The target was a thermonuclease family protein from Acetobacteraceae.

Target sequence: MPPFLRGSLLGLAGLLLATALSAEELKGRVVGITDGDTLTLLTRDLQQKKVRLADIDTPERGQPYGRKARQALADLAYRKQVAVIVEDTDRYGRAIGQVYAGERKLNLDMVRRGAAWVDRRYTDDPALVRAQAEARAAKRGLWALPEADRTPPWEWRRQPAAERRREASPPRQRRPPARVPAPG

Starting nanobody sequence: QVQLVETGGGLVQAGGSLRLSCVASGGTLRPLAAGWFRQAPGKERDFVAGISLDDGEKYYQDSVKGRFTISRDNAKNTVYLQMNSLKPEDTAVYYCKAVVSINFGLPDLIDVWGRGTLVTVSS

Here is the predicted structure of the unmutated complex.
């Protein structure tokens, strides 16, 4: 190897060490599920950490499929030991990251089940995009809903409250209110 | 309203032993985990030992492994910290913590802290 190239290799090794030292990982047991993309981790040093699954967005609590998305995450994660590769922390203090139970990436599993949307504002990950396309073609989870009930959660959050209630399948028809009072 | 009360602190010579007790009372008794933290003067509160009440797994700060043992007695709603081979560096106020679920799941998880018990280890 020329001496010029050997100097470059030392520089690359230094950069790799610096990037490896910046990685953050949380480990713990899942002790709570808030919704389909948010869980609570209890670390070994007894800290409660709220975790948001990165790259996906699930139906909101009052949105069609919202309760089922929460249940899907619970089925995958509740009471299990998980590792979180932290990518960011939001302004509410939640760790945002990739969540693993063993070798299974739960962010991906939620998309495969049709329990979550891929959030293309933050990712172009081909595995997530393909998993969503497959779930949609197979009509899994939320993809089995009528098209009118498949509003992306980021769109749902921008809608007025009256419109959100219509999408949440309002109660069966009710008669017009007032009866004419009996003379009396 | 769960309350935690620590007992067993005091003054001990280096090399000695103490056993701390943390008794839970006054509310729901469904903790998911419990443990001990300590705060030396001028320092942040640090984790010492914990126990998962789901599976009984125990965890220790590296500096106390082999010297401290956490245990529990479910019948007495009590968590213990047996501290052996004490060093002056172990001098701190020791706090009990429990993580409690009232209805299992969010937002029903709360942290409960005791008031602390002073441990002083003299040279």
């Amino acid at each position: 190897m020329p001496p010029f190239l050997r100097g470059s290799l030392l520089g690359l090794a230094g950069l790799l060490l610096a990037t490896a030292l910046s990685a953050e990982e949380l480990k713990g047991r899942v002790v709570g599920i808030t919704d389909g993309d948010t869980l609570t981790l209890l670390t070994r040093d007894l800290q409660q950490k709220k975790v948001r699954l990165a790259d996906i967005d699930t139906p909101e609590r009052g949105q069609p499929y919202g309760r089922k998305a929460r249940q899907a995450l619970a089925d995958l994660a509740y009471r299990k030991q998980v590792a979180v590769i932290v990518e960011d922390t939001d302004r509410y203090g939640r760790a945002i990251g990739q969540v693993y139970a063993g070798e299974r990436k739960l962010n991906l599993d939620m998309v495969r089940r049709g329990a979550a949307w891929v959030d293309r504002r933050y990712t172009d990950d081909p595995a997530l995009v393909r998993a969503q396309a497959e779930a949609r073609a197979a009509k899994r989870g939320l993809w089995a809903l009528p098209e009118a009930d498949r509003t992306p959660p980021w769109e749902w959050r921008r809608q007025p409250a009256a419109e959100r209630r219509r999408e949440a399948s309002p109660p069966r028809q009710r008669r017009p209110p007032a009866r004419v009072p009996a003379p009396g | 309203q769960v309350q935690l009360v620590e007992t067993g602190g005091g003054l001990v010579q280096a090399g000695g032993s103490l056993r701390l007790s943390c008794v839970a009372s006054g509310g729901t008794l469904r903790p998911l985990a419990a443990g001990w933290f300590r705060q030396a003067p001028g320092k942040e509160r640090d984790f010492v030992a914990g126990i998962s009440l789901d599976d009984g797994e125990k965890y220790y700060q590296d500096s106390v492994k082999g010297r401290f043992t956490i245990s529990r007695d479910n019948a007495k709603n009590t968590v213990y910290l047996q501290m052996n081979s004490l060093k002056p560096e172990d001098t701190a106020v020791y706090y009990c913590k429990a993580v409690v679920s009232i209805n299992f799941g969010l937002p029903d998880l709360i942290d409960v802290w005791g008031r602390g018990t002073l441990v002083t280890v003299s040279s």

All structures and binding outcomes described here were computational predictions, and none was measured.

The first trial made the substitutions V99H/G105Q in the nanobody's CDR3, where V99 packed against target L42 and Q48 and G105 grazed target G32. The predicted loss was large. No reliable pose emerged to explain it, and the starting design remained the current lead.

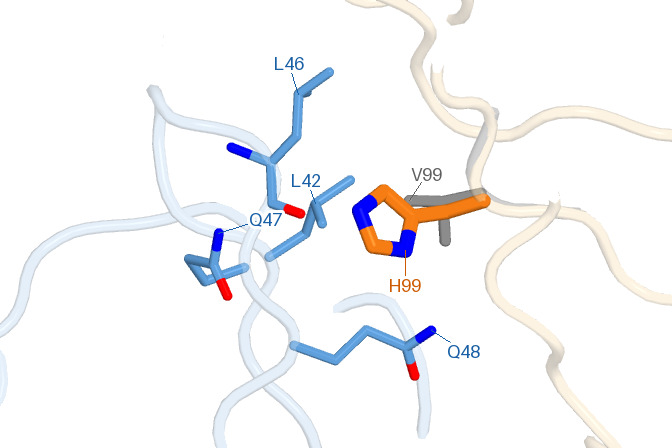
V99H overlaid on the earlier pose near target L42 and Q48, with the old side chain gray, the new one orange and target residues blue. Here and below, any dashes link polar atoms that lie close in one sampled model; the discussion ignores those that don't recur across predictions.

G35A/I110T changed two residues with only slight contacts, G35 of CDR1 with target L46 and I110 of CDR3 with target Q48. Predicted affinity was much lower, and the variant could not be placed with confidence. Binder position 35 may have had little room for a side chain.

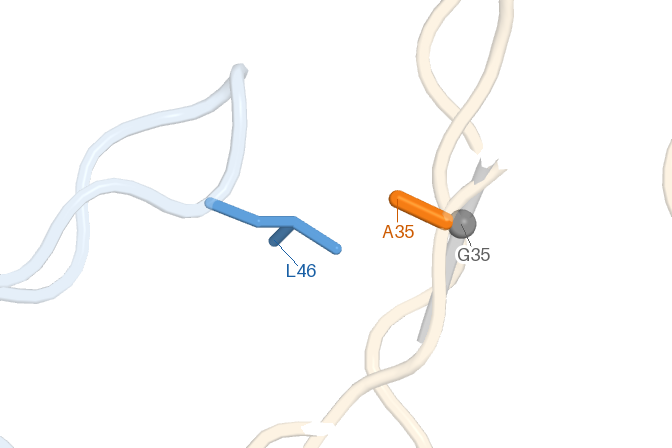
G35A beside target L46.

Y59D/V99P replaced the CDR2 tyrosine lying against target R44 and the valine on target L42 and Q48. The modelled interface deteriorated. D59 still touched R44 but formed no salt bridge, while P99 kept only L42, so either substitution could have cost useful packing.

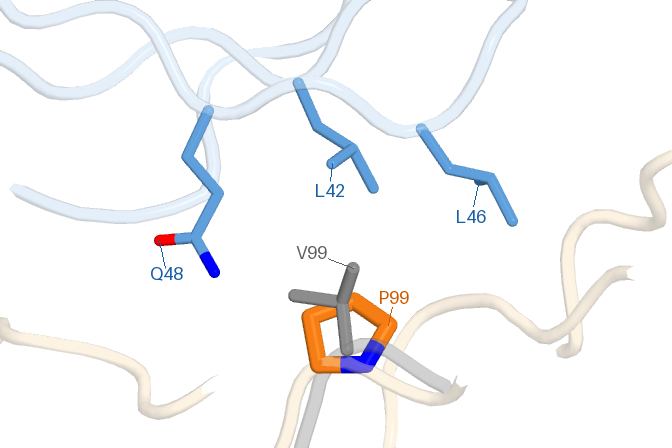
V99P with target L42, L46 and Q48.

G35S/V99G/I110R revisited the binder positions facing target L46, L42 and Q48. The predicted effect was strongly negative, with no dependable pose. Crowding at binder position 35 and removal of the valine side chain were both plausible causes.

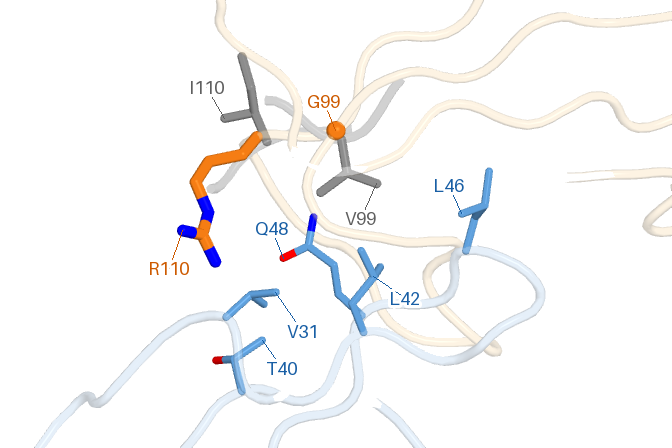
V99G/I110R overlaid on the earlier pose near target L42, L46 and Q48.

G50T/V99A/L106W shortened the same valine and enlarged G50 and L106, which brushed target L46 and G32, respectively. Predicted affinity was about the same, and the variant was not kept. T50 hydrogen-bonded to the backbone of target R44 and packed along R44 to L46, W106 reached target I33 and R70, and A99 retained target L42. The added contacts brought no net benefit.

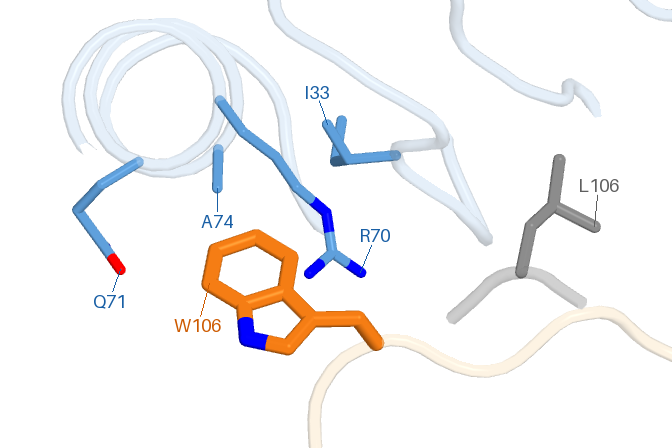
L106W near target I33 and R70, with the old binder overlaid on the new pose.

L106I/L109V altered two CDR3 leucines, one grazing target G32 and the other resting on target V31, T40 and Q48. This gave a predicted gain and became the current lead. V109 kept V31 and Q48, and I106 made only light contacts, but binder P107 gained a backbone hydrogen bond to target I33 and packing on target Y78. The β-branched residues may have settled the loop into a shape suited to backbone pairing.

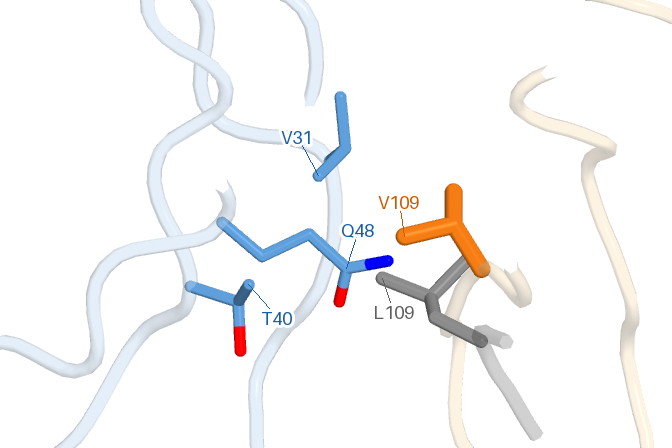
L109V with target V31, T40 and Q48.

On that background, D54Y/V99S/D111S changed residues that formed a salt bridge to target R29, packed on target L42 and hydrogen-bonded to target Q48, respectively. A large predicted loss followed. Both serines preserved those contacts, but Y54 merely packed against target R29 and R79, and binder P107 left target Y78. Lost negative charge and a more polar neighbor for L42 may both have contributed.

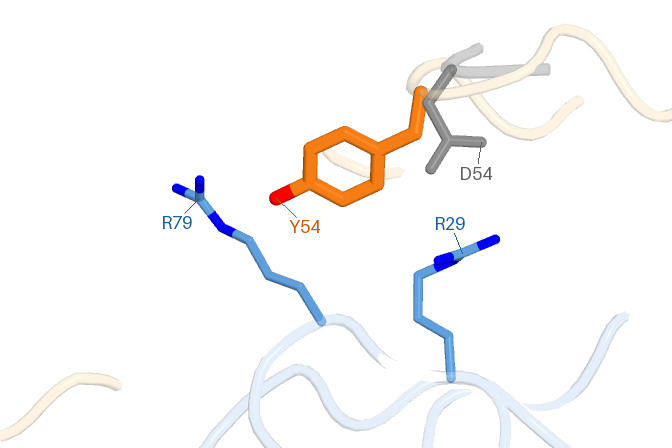
D54Y with target R29 and R79.

L32F/A34F/G35N added bulk to CDR1, where L32 lay on target V31 and the other two skimmed target L46. The modelled interface deteriorated sharply. The pose shifted, and although N35 hydrogen-bonded to target Q47, framework residues F37 and F47 lost their packing on the target's D45–L46 patch. The larger side chains probably pushed that face away.

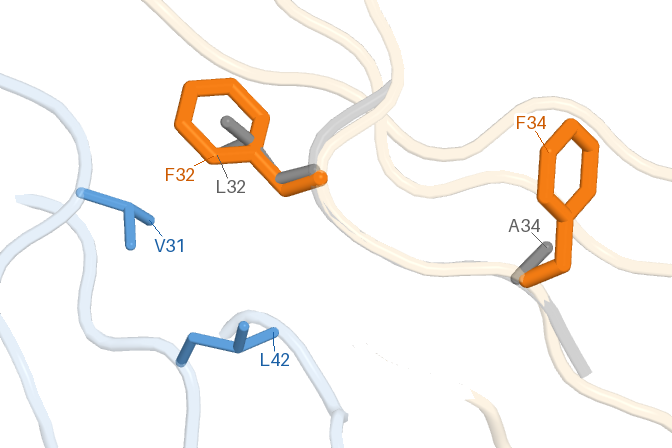
L32F/A34F near target V31 and L42, with the old binder overlaid on the new pose.

Next came F104W/G105V. F104 had no persistent target contact, and G105 hydrogen-bonded through its backbone to target R70. The predicted effect was roughly neutral, leaving the current lead in place. W104 found no partner either, and V105 kept the bond, which needed no particular side chain.

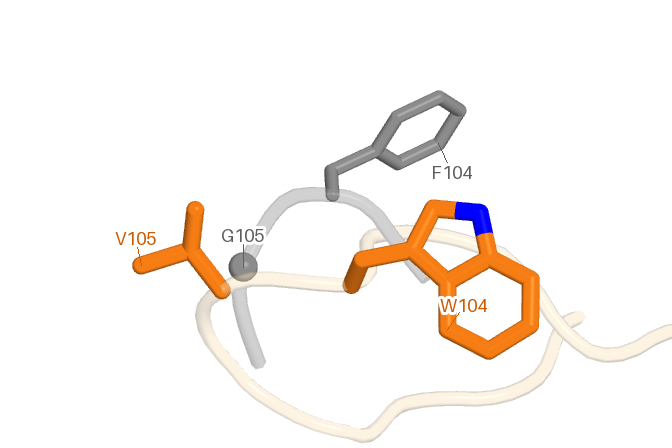
F104W/G105V, with no target residue near enough to be drawn.

In G50E/Y59H, the glycine had lightly touched target L46 and the tyrosine had covered target R44 and D45. Predicted affinity was lower. H59 hydrogen-bonded to R44 but gave up D45, and E50 packed on L46 while binder F47 lost that contact. A carboxylate was probably a poor replacement for an aromatic ring beside leucine.

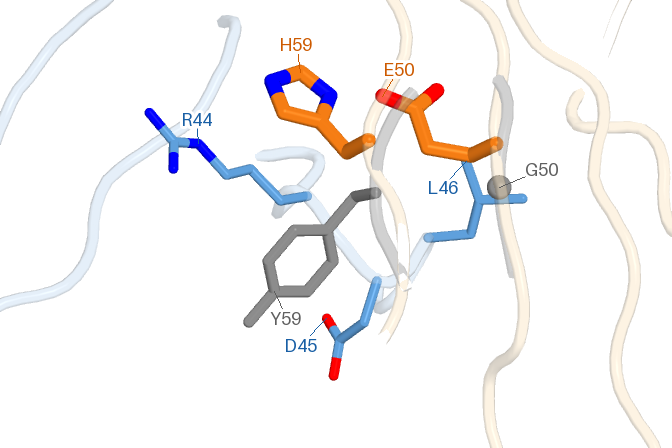
G50E/Y59H with target R44, D45 and L46.

K97R/G105N/V109Y involved the lysine bonded to the backbone of target L46, the glycine bonded to target R70 and the valine on target V31 and Q48. The result was a predicted loss. R97 kept its bond and Y109 made broader contacts, including a hydrogen bond to Q48, but N105 lost R70. The bulky tyrosine may have displaced the loop.

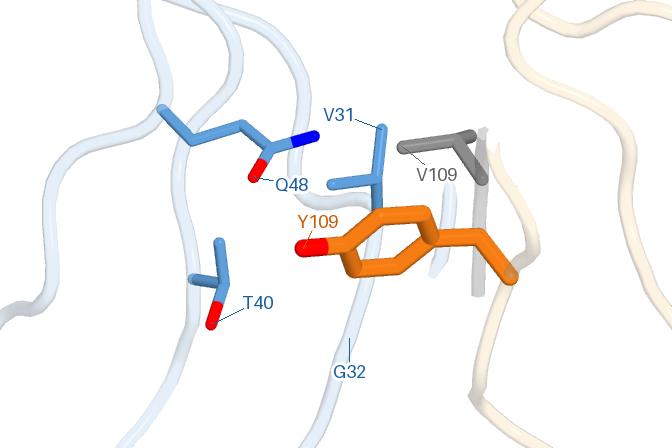
V109Y with target V31, G32, T40 and Q48.

G35D/S52F/Y59D replaced residues that grazed target L46, grazed target R29 and packed on target R44 and D45, respectively. Predicted affinity was far lower, and no trustworthy pose was found. The cause was unresolved, though every variant lacking binder G35 had fared similarly.

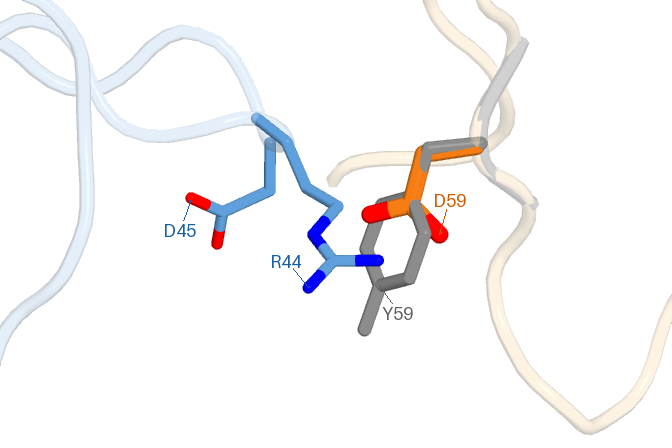
Y59D overlaid on the earlier pose near target R44 and D45.

A33I/I106D changed an alanine lightly touching target L42 and L46 and an isoleucine skimming target I33, T34, R61 and R70. The predicted effect was strongly negative. Without a reliable pose, crowding in CDR1 and a charge beside target I33 remained only guesses.

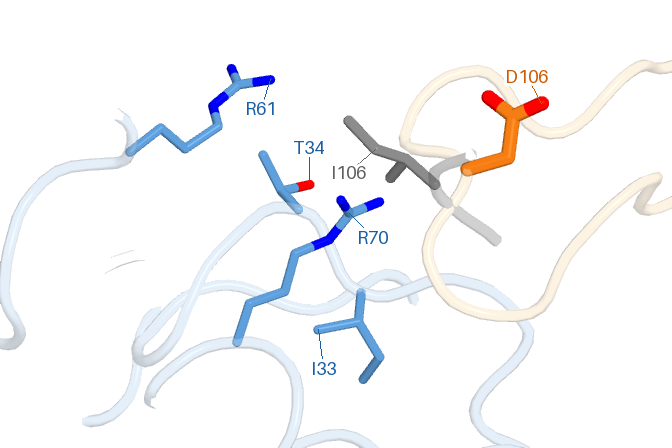
I106D with target I33, T34, R61 and R70.

Before L32V/D54G/S101K, L32 packed on target V31, D54 paired with target R29 and S101 brushed target Y78. Predicted affinity hardly moved, and the current lead stayed. V32 held its contact, the salt bridge vanished and K101 sat near the like charge of target R79. The D54 bridge thus seemed dispensable in this setting.

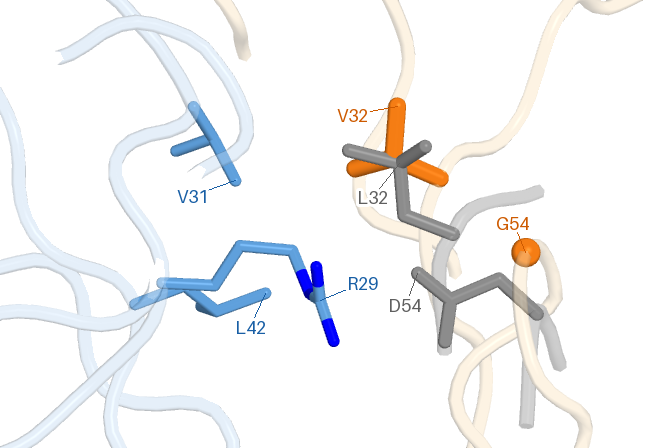
L32V/D54G with target R29, V31 and L42.

G105D/P107G/I110R returned to CDR3. The G105 backbone bonded to target R70, P107 paired with target I33 and packed on target Y78, and I110 grazed target Q48. The modelled interface improved, making this the current lead. D105 formed a salt bridge with R70, binder I106 and G107 both made backbone hydrogen bonds to I33, and I106 packed on I33 and Y78. R110 stayed peripheral, and binder D54 lost its bridge to target R29. Glycine's flexibility may have allowed closer backbone pairing while aspartate supplied a complementary charge.

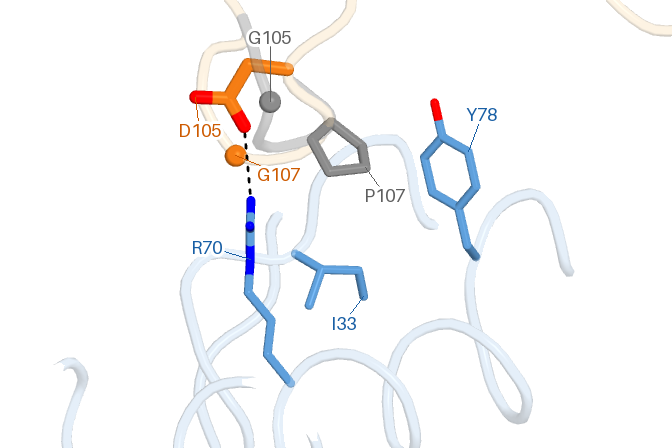
G105D/P107G with target I33, R70 and Y78.

L29Y/S52L/D55T was built on that design, in which L29 had no lasting contact, S52 grazed target R29 and D55 formed a salt bridge with it. The predicted effect was positive, and all three substitutions were carried forward. Y29 found no steady partner, L52 lightly touched target R29 and L42, and binder D54 switched its bridge from target R79 to R29. Binder L32 lost its packing on target V31. These contacts did not clearly explain the gain.

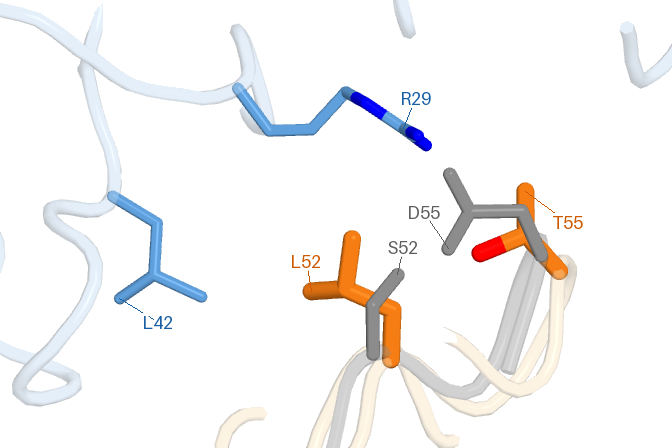
S52L/D55T with target R29 and L42.

D54S/Y59T/G107L altered the aspartate paired with target R29, the tyrosine on target R44 and the glycine bonded to target I33. It produced a large predicted loss. S54 lost contact, T59 stayed on R44, and L107 traded its backbone bond for packing on target T34 and R70. Disrupted backbone pairing was a likely contributor.

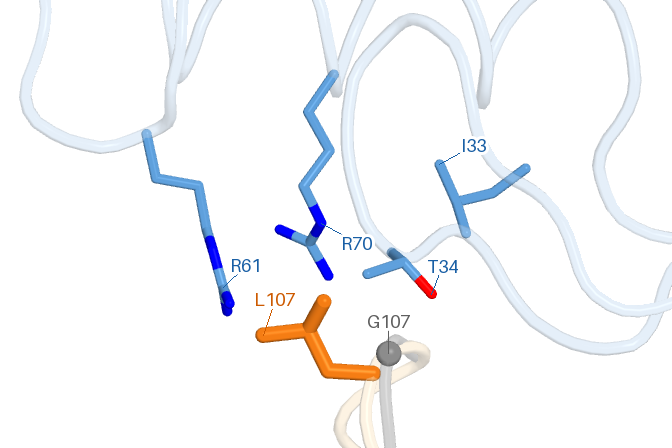
G107L with target I33, T34, R61 and R70.

I106W/G107V replaced both residues that paired with the backbone of target I33, with I106 also packing on I33 and target Y78. Predicted affinity was lower. W106 spread across target I33, R70, A74 and Y78, but both backbone bonds disappeared, and the wider packing apparently could not compensate.

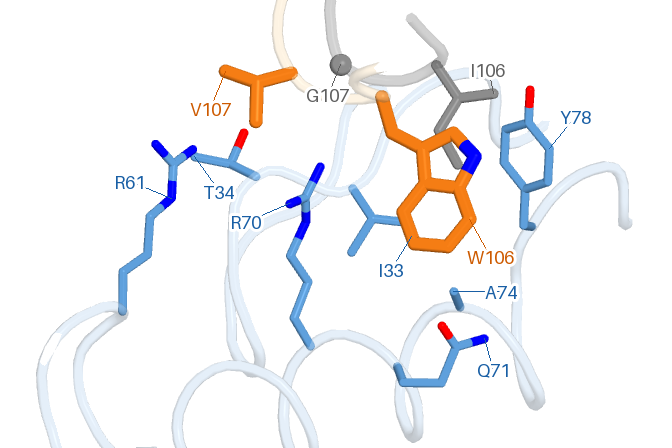
I106W/G107V with target I33, R70, A74 and Y78.

The best design overall carried L29Y/S52L/D55T/G105D/L106I/P107G/L109V/I110R, with much higher predicted affinity than the start and a confidently modelled interface.

Final nanobody sequence: QVQLVETGGGLVQAGGSLRLSCVASGGTYRPLAAGWFRQAPGKERDFVAGILLDTGEKYYQDSVKGRFTISRDNAKNTVYLQMNSLKPEDTAVYYCKAVVSINFDIGDVRDVWGRGTLVTVSS

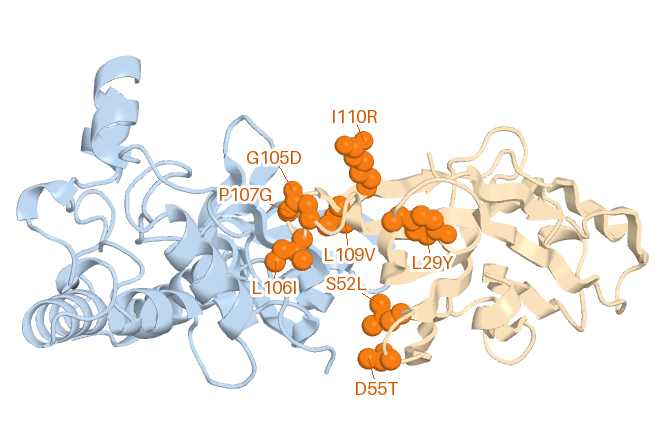
The final complex, with the target pale blue, the binder pale orange and side chains that differ from the start as orange spheres.

The predictions favored a CDR3 that paired its backbone with target I33, using isoleucine at binder position 106 to pack on target I33 and Y78 and glycine at 107. Around these, they favored an acidic residue at 105 for target R70 and a compact valine at 109 for target V31. A second patch used binder aromatics F37, F47 and Y59 against target R44 to L46, with a small hydrophobic residue at binder position 99 on target L42. Binder K97, D111 and D54 supplied polar links to the target's L46 backbone, Q48 and R29, respectively.

Because substitutions always came in groups, these individual preferences remained inferences. On that footing, the predictions argued against replacing binder G35 or Y59, placing a polar residue at 99, or putting leucine or valine at 107. Extra bulk often added contacts, but brought no predicted gain when it came at the cost of backbone pairing or framework packing.